# Designing a minibinder for limonene-1,2-epoxide hydrolase

The target is limonene-1,2-epoxide hydrolase from Actinomycetes.

Target sequence: MSAEIEVVHRFLGRLQEMDAAGAVDLCADDVIYQNVPLPAARGRKAVRRQLRAMTRLGTGFEVEMVNIAANGPVVLTERVDVLRRKNFSMEFWVCGTFEVRDGKIVLWRDYFDWPTFLASGVRGAGRAAMGAVARRRAAR

Starting binder: GFSEEEKKESLKAIKKIFKQLAEHPLFSKKVEKVEKKYSDKELIKMYEKANEEGLPQPFFPLLFPLEP

Folding the sequences together gives this model.
């Protein structure tokens, strides 16, 4: 396993621990974070804000690595990610490109289907609402 | 605030995502309503505000009333 792949695993691992600060520690000063086609967040400060917000919105982040491959400093990933907040969860299929320089992430650029992502969120919200109704009925 | 170039890039991104959503049966009518209700300048302003407030990029669609 390449050193670059190890860095990507560690970075995603820290996010799965909800450790945004630890994940930012693995980012270069000139890191770029992008969810295509949105404009990129550029630089460590902007990326820290994004990652902290993501880990504060949720209570869980999980990554199932479907495929991972390195081409020199570039790491290509295919993942199924899960975002959780209490009883809400959504999963989505995502392909992401990372670039690693001197043991630090310089790029994290994700590609996913936005309608599928949003629809997964709608289904997750529906499941959470139905669970809340069931719990109220059971507690009577 | 956004520069003129950043506004241009933001609008392109908004329109690309709306085009994808317009092809999905759950969101096509909602996108149509949003595009009729808000001018391009208003859409850019909404994104500017969300960016200043730190909205994580994956939750971008929450800026617009696109729920089914």
């Amino acid at each position: 396993m390449s050193a670059e792949i190890e860095v990507v695993h560690r970075f995603l691992g820290r996010l799965q621990e909800m450790d945004a600060a630890g994940a930012v520690d693995l980012c270069a000063d000139d890191v770029i974070y992008q969810n295509v086609p949105l404009p990129a967040a550029r630089g460590r400060k902007a990326v820290r804000r994004q990652l902290r917000a993501m880990t504060r919105l949720g209570t869980g982040f999980e990554v199932e690595m479907v495929n991972i491959a390195a081409n020199g400093p570039v790491v290509l990933t295919e993942r199924v990610d899960v975002l959780r907040r209490k009883n809400f969860s959504m999963e989505f299929w995502v392909c992401g490109t990372f670039e690693v320089r001197d043991g630090k992430i310089v790029l994290w650029r994700d590609y996913f289907d936005w309608p599928t992502f949003l629809a997964s969120g709608v289904r997750g919200a529906g499941r959470a609402a139905m669970g809340a109704v069931a719990r109220r009925r059971a507690a009577r | 605030g956004f520069s003129e170039e950043e506004k241009k890039e933001s609008l392109k991104a908004i329109k690309k995502i709306f085009k994808q959503l317009a092809e999905h049966p759950l969101f096509s009518k909602k996108v149509e309503k949003v595009e009729k209700k808000y001018s391009d300048k208003e859409l850019i302003k909404m994104y500017e505000k969300a960016n200043e407030e730190g909205l994580p990029q994956p939750f971008f669609p929450l800026l617009f009333p696109l729920e089914p």

All structures and binding changes here are a computational model's predictions, not experimental observations.

## The target loop and the binder's fourth helix

Step 1 applies p.Ile17Lys/p.Tyr47Phe to the starting binder, the initial baseline. Ile17, in helix 1, rests against target Pro37, Leu38 and Trp114, and Tyr47, in helix 3, against target Leu38 and Pro39. The variant underperforms badly in silico and is dropped. The model cannot place it reliably. Burying a charge among nonpolar groups is the likelier problem, although the lost tyrosine hydroxyl may also matter.

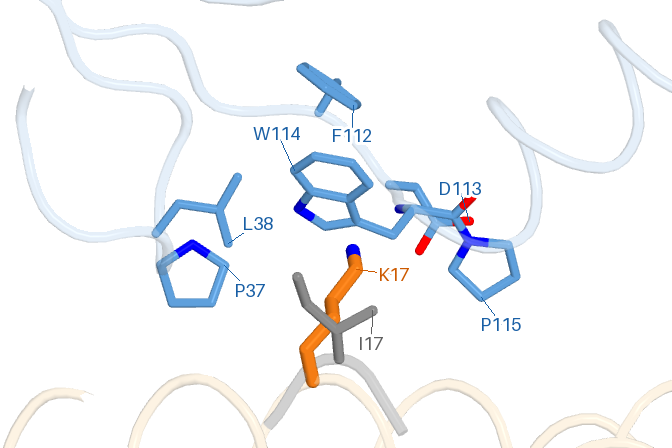
Position 17 in p.Ile17Lys, overlaid on the baseline pose near target Pro37, Leu38 and Trp114, with the old side chain gray, the new one orange and target residues blue. Each close-up shows one of several predicted models, with close polar atoms joined by dashes; some don't hold up in repeat predictions, and the text doesn't count them.

Step 2 is p.Tyr47Arg/p.Phe60Leu/p.Pro61Ile. Besides Tyr47, it replaces two helix 4 residues: Phe60, which contacts target Leu38 and Trp114, and Pro61, which contacts target Trp114 and Leu118. Predicted binding is much weaker, so the baseline stands. The binder shifts, Arg47 retains only target Leu38, Leu60 merely grazes the surface and Ile61 finds no lasting partner. The original rings probably fit this surface more closely.

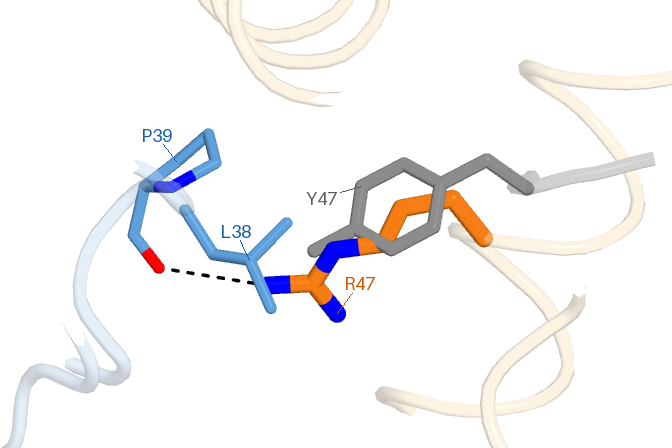
The p.Tyr47Arg mutation beside target Leu38 and Pro39.

Step 3, p.Pro58Leu/p.Pro65Val, replaces two helix 4 prolines. Pro58 lies against target Asn35 and Phe117, while Pro65 has no consistent partner. This design is predicted to bind far more tightly and becomes the baseline. Val65 meets target Leu118, Gly121 and Val122, whereas Leu58 only brushes target Leu57, and binder Gln57 loses its hydrogen bonds to target Asn35. The added hydrophobic contact plausibly outweighs that loss, and removing prolines may ease helix formation, but neither mutation is tested alone.

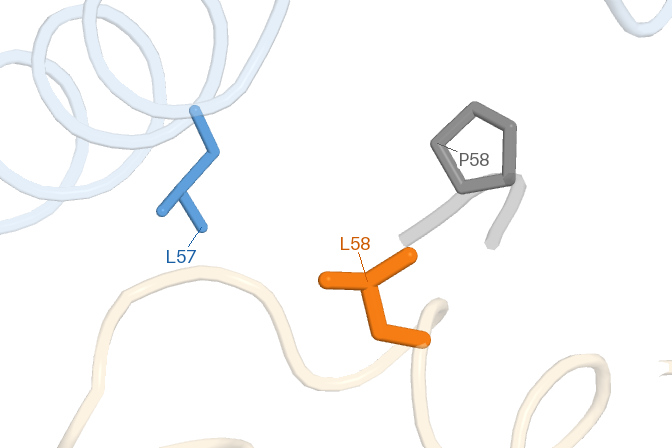
The p.Pro58Leu mutation near target Leu57, with the old binder overlaid on the new pose.

## Around target Pro39 and the helix carrying Ala53

In step 4, the binder receives p.Glu9Phe/p.Asn51Trp/p.Gly54Gln. Glu9 contacts target Pro39. Asn51 and Gly54 skim target Arg49 and Gln50, with Gly54 also near target Ala53. The combination is computed to be unfavorable and is set aside. Phe9 keeps the Pro39 contact, Trp51 reaches target Pro39, Ala40 and Ala41, and Gln54 stays peripheral. These contacts do not explain the decline, a reminder that touching more of the target need not help.

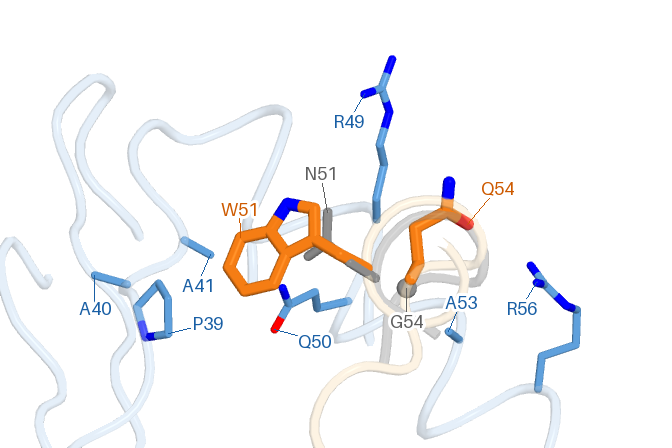
The p.Asn51Trp/p.Gly54Gln mutations, with target Pro39, Ala40, Ala41, Arg49, Gln50 and Ala53.

Step 5 tests p.Glu9Leu/p.Ile17Met/p.Gln57Met. Binder Glu9 sits on target Pro39, Ile17 bridges target Pro37, Leu38 and Trp114, and Gln57 lightly touches target Tyr33, Asn35, Leu38, Gln50 and Trp114. The variant is predicted to bind much worse and is discarded. No dependable binding arrangement emerges. Methionine is hydrophobic but flexible and unbranched, so position 17 may require isoleucine's shape, though the other mutations could be responsible.

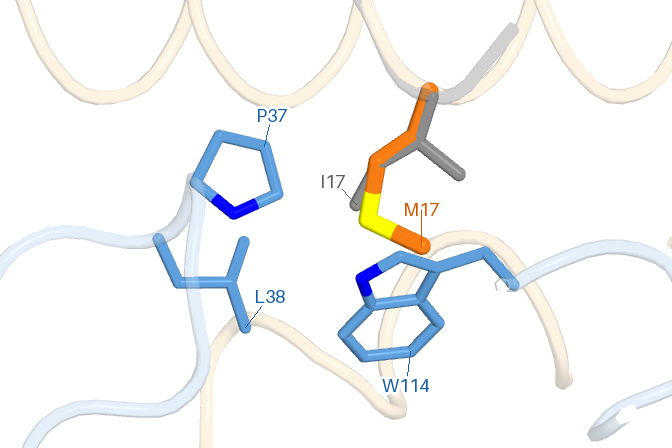
The p.Ile17Met mutation overlaid on the baseline pose, near target Pro37, Leu38 and Trp114.

Step 6 introduces p.Glu52Asp/p.Leu55Gly/p.Phe64Gln. In the baseline, Glu52 grazes target Arg49, the loop residue Leu55 covers target Ala53 and Met54, and Phe64 leans on target Leu118. The change is computed to be strongly unfavorable and is not kept. None of the replacements holds a stable contact, and binder Pro61 and Val65 both lose target Leu118. Removing two large nonpolar side chains probably loosens the region around helix 4.

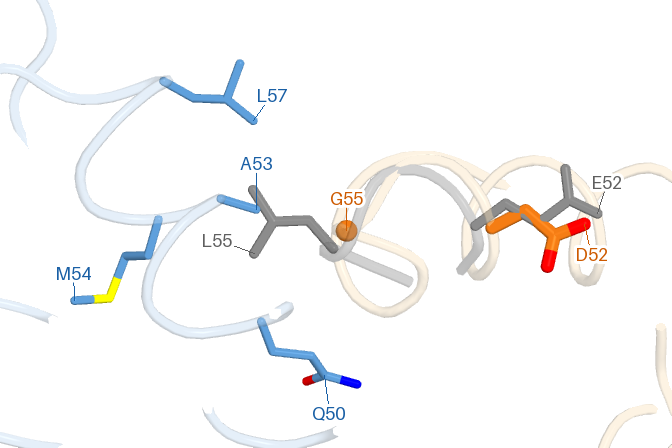
The p.Glu52Asp/p.Leu55Gly mutations, with target Gln50, Ala53, Met54 and Leu57.

## Helix 1 and the binder's loops

Step 7 combines p.Ile17Asp/p.Leu26Phe/p.Gln57Leu. Ile17 occupies the patch formed by target Pro37, Leu38 and Trp114, Leu26 contacts target Ala119 and Val122, and Gln57 makes only glancing contacts. The design underperforms by a wide margin in silico, leaving the baseline unchanged. Its position on the target is uncertain. Aspartate is costly to strip of water, making it the main suspect, and the result says little about its companions.

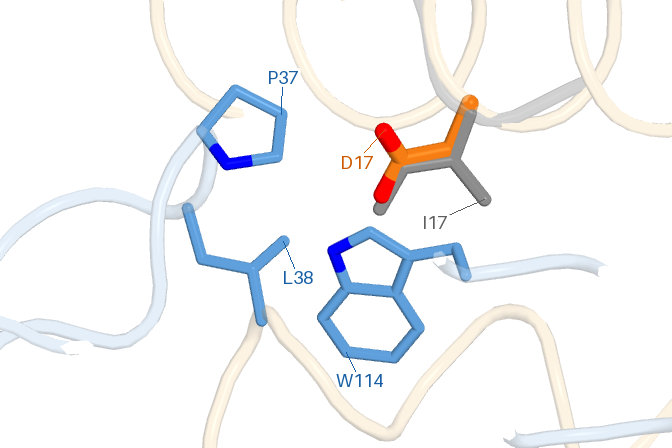
The p.Ile17Asp mutation overlaid on the baseline pose, beside target Pro37, Leu38 and Trp114.

Step 8 is p.Ala13Leu/p.Leu55Asp. Binder Ala13 touches target Leu38, and Leu55 lies over target Ala53 and Met54. The variant is predicted to bind far more weakly and is rejected. Leu13 spreads across target Pro37, Leu38 and Pro39, but binder Glu9, Lys16 and Ile17 lose contacts with that same loop. Asp55 only skims target Leu57. The larger residue may wedge helix 1 away, while the carboxylate offers little to a nonpolar patch.

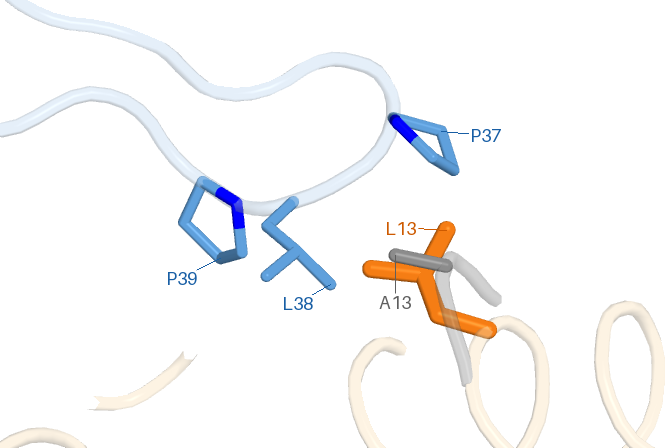
The p.Ala13Leu mutation against target Pro37, Leu38 and Pro39.

Step 9, p.Glu9Lys/p.Ile17Ala, reverses the charge next to target Pro39 and shortens the binder side chain spanning target Pro37, Leu38 and Trp114. Predicted binding is much worse, and the baseline stays. The model settles on no trustworthy placement. Alanine probably leaves the patch unfilled. Lysine, methionine, aspartate and alanine at position 17 all share this result, which points to a need for isoleucine's size and shape, although each comes with other mutations.

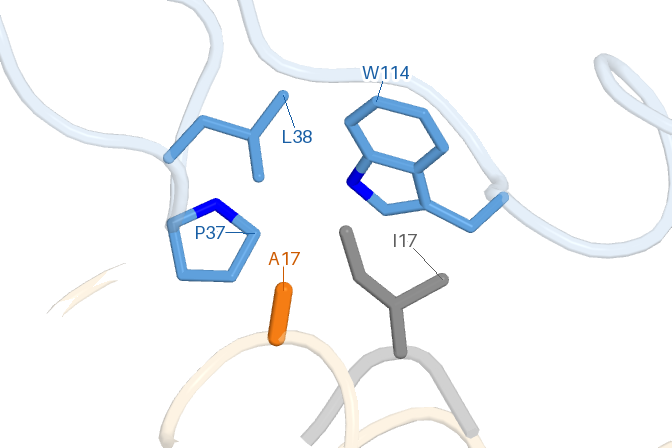
The p.Ile17Ala mutation, with target Pro37, Leu38 and Trp114.

## The surface around target Pro115 and Leu118

Step 10 applies p.Leu58Pro/p.Pro61Ala. Binder Leu58 is in slight contact with target Leu57, and Pro61 now rests on target Met90 and Leu118. The pair is computed to be highly unfavorable and is abandoned. Pro58 regains target Asn35 and Phe117, and binder Gln57 recovers hydrogen bonds to target Asn35. However, Ala61 touches target Trp114 and Leu118 without reaching Met90, and binder Val65 loses target Val122. Those hydrogen bonds seem to belong to a less favorable seating of helix 4.

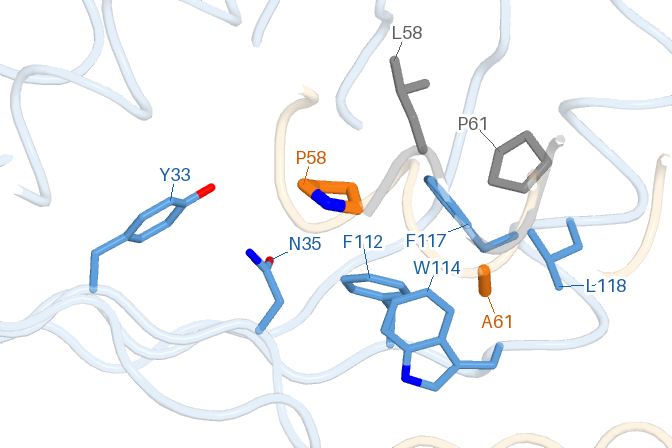
The p.Leu58Pro/p.Pro61Ala mutations near target Asn35, Trp114, Phe117 and Leu118, with the old binder overlaid on the new pose.

Step 11 makes p.Gln20Leu/p.Pro56Ala. Binder Gln20 contacts target Pro115, and Pro56 contacts target Gln50. Predicted binding is essentially unchanged, so the baseline is retained. Leu20 keeps the Pro115 contact, while Ala56 gives up Gln50 and just brushes target Leu38. Both positions appear tolerant, unless opposing effects cancel.

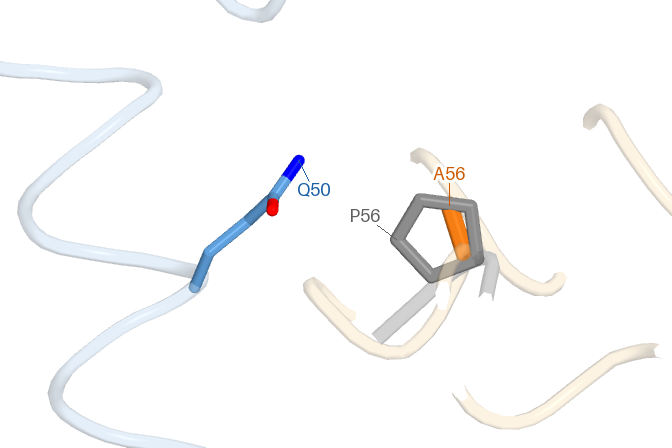
The p.Pro56Ala mutation near target Gln50.

Step 12 is p.Leu21Val/p.Phe27Asn. Binder Leu21 and Phe27 both cover target Pro115 and Leu118, and Phe27 extends to target Ala119 and Val122. This variant underperforms severely in silico and goes no further. It cannot be positioned with any certainty. Valine has less reach than leucine, and asparagine is smaller and more polar than phenylalanine, so the pair likely dismantles a hydrophobic cluster.

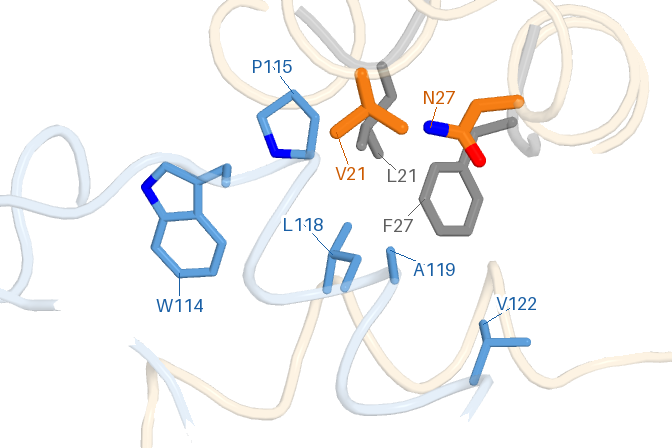
The p.Leu21Val/p.Phe27Asn mutations, with target Trp114, Pro115, Leu118, Ala119 and Val122.

## Target Met90, Trp114 and Phe117

Step 13 brings p.Glu9Arg/p.Gln57Leu/p.Pro61Phe. Binder Glu9 touches target Pro39, Gln57 is loosely placed near target Asn35 and Trp114, and Pro61 meets target Met90 and Leu118. The design outperforms the baseline in silico and replaces it. Leu57 settles against target Trp114 and Phe117, Phe61 contacts target Met90, Phe117 and Leu118, and Arg9 only grazes target Pro39. Fuller hydrophobic burial is the likely reason, though the contributions cannot be separated. The same p.Gln57Leu appears in step 7, which suggests its companions caused the trouble there.

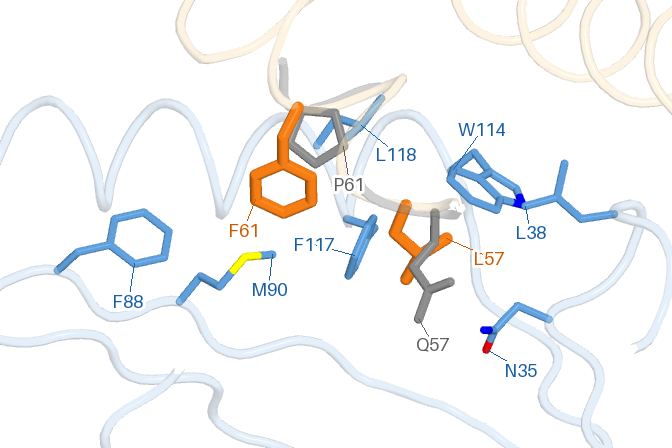
The p.Gln57Leu/p.Pro61Phe mutations among target Met90, Trp114, Phe117 and Leu118.

Step 14 tests p.Ala13Val/p.Phe61Leu/p.Leu66Ala. Binder Ala13 sits against target Pro37 and Leu38, Phe61 spans target Met90, Phe117 and Leu118, and Leu66 skims target Ala125. The variant is predicted to bind more weakly and is not adopted. Leu61 loses target Leu118, and Ala66 has no regular partner. Val13 keeps its contacts, but binder Lys16 loses target Pro37, and binder Ile17 and Tyr47 lose target Leu38. As in step 8, bulk at position 13 may displace its neighbors.

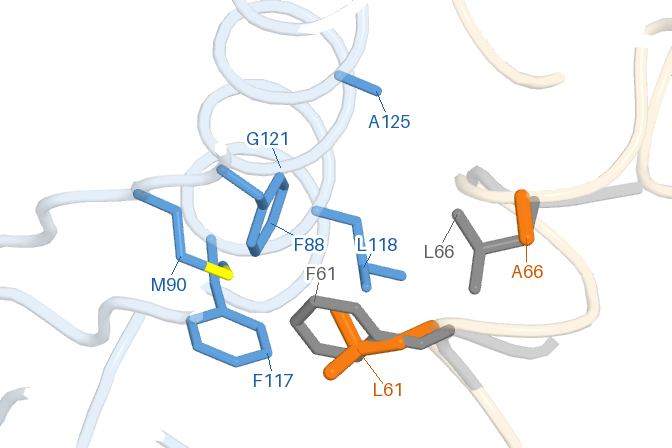
The p.Phe61Leu/p.Leu66Ala mutations, with target Met90, Phe117, Leu118 and Ala125.

In step 15, the mutations are p.Arg9Lys/p.Phe60Glu/p.Val65Met. Binder Arg9 is marginal at target Pro39, Phe60 contacts target Leu38, Trp114 and Leu118, and Val65 contacts target Leu118, Gly121 and Val122. Predicted binding is far worse, so the baseline holds. Lys9 remains marginal, Glu60 keeps only target Trp114, and Met65 only target Val122. Binder Leu57 and Phe61 lose target Phe117 and Met90, respectively. A charge replacing a central aromatic ring probably accounts for much of the decline.

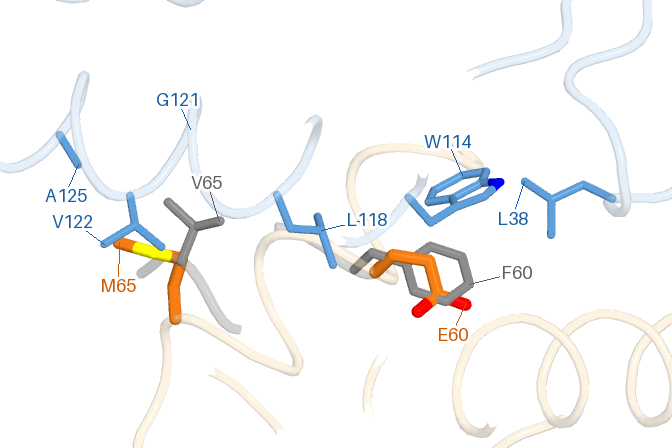
The p.Phe60Glu/p.Val65Met mutations near target Leu38, Trp114, Leu118, Gly121 and Val122.

Step 16 is p.Leu21Lys/p.Leu57Gln. Binder Leu21 lies on target Pro115 and Leu118, and binder Leu57 on target Trp114 and Phe117. The change is computed to be very unfavorable and is discarded. The model finds no convincing way to seat the binder. Earlier baselines accommodate Gln57, so the charged Lys21 is the stronger suspect.

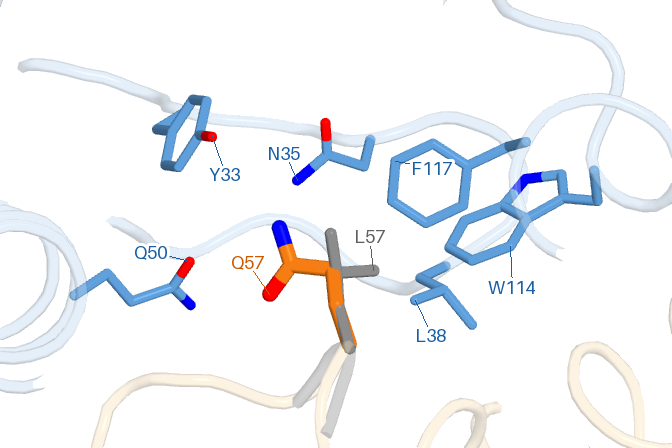
The p.Leu57Gln mutation, with target Asn35, Leu38, Trp114 and Phe117.

## What the target wants from a binder

The best design comes from step 13 and carries p.Glu9Arg/p.Gln57Leu/p.Pro58Leu/p.Pro61Phe/p.Pro65Val. It is predicted to bind far better than the starting binder, and the model is confident in its interface.

Final binder: GFSEEEKKRSLKAIKKIFKQLAEHPLFSKKVEKVEKKYSDKELIKMYEKANEEGLPLLFFFLLFVLEP

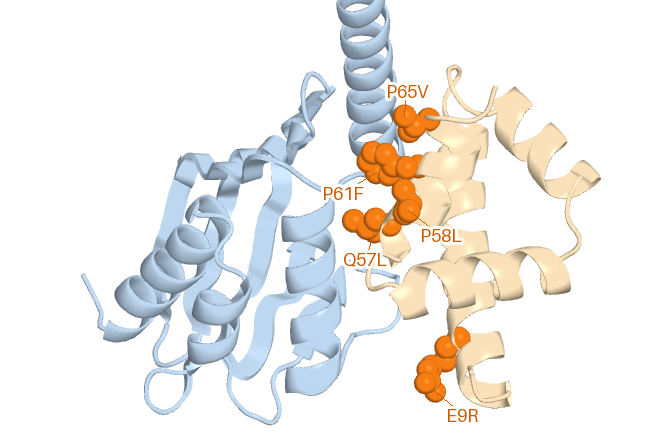
The final complex, with the target pale blue, the binder pale orange and side chains that differ from the start shown as orange spheres.

The predictions favor closely fitted hydrophobic side chains, although every step combines mutations, so preferences at single positions remain inferences. At target Pro37 and Leu38, they favor a small Ala13 beside a branched Ile17, with Tyr47 nearby. Over target Pro115, Leu118, Ala119 and Val122, they favor the binder's Leu21 and Phe27 cluster. On helix 4, the preferred set is Leu57 against target Trp114 and Phe117, aromatic Phe60 and Phe61 across target Leu38, Met90 and Leu118, Phe64 at target Leu118, and compact Val65 by target Gly121 and Val122. Binder Leu55 supplies nonpolar cover near target Ala53, and leucine appears preferable to proline at binder position 58.

Binder positions 20 and 56 seem more permissive. The predictions argue against charges at binder positions 17, 21, 55 and 60, against enlarging Ala13 or shrinking the main hydrophobic side chains, and against preserving hydrogen bonds to target Asn35 at the expense of nonpolar fit.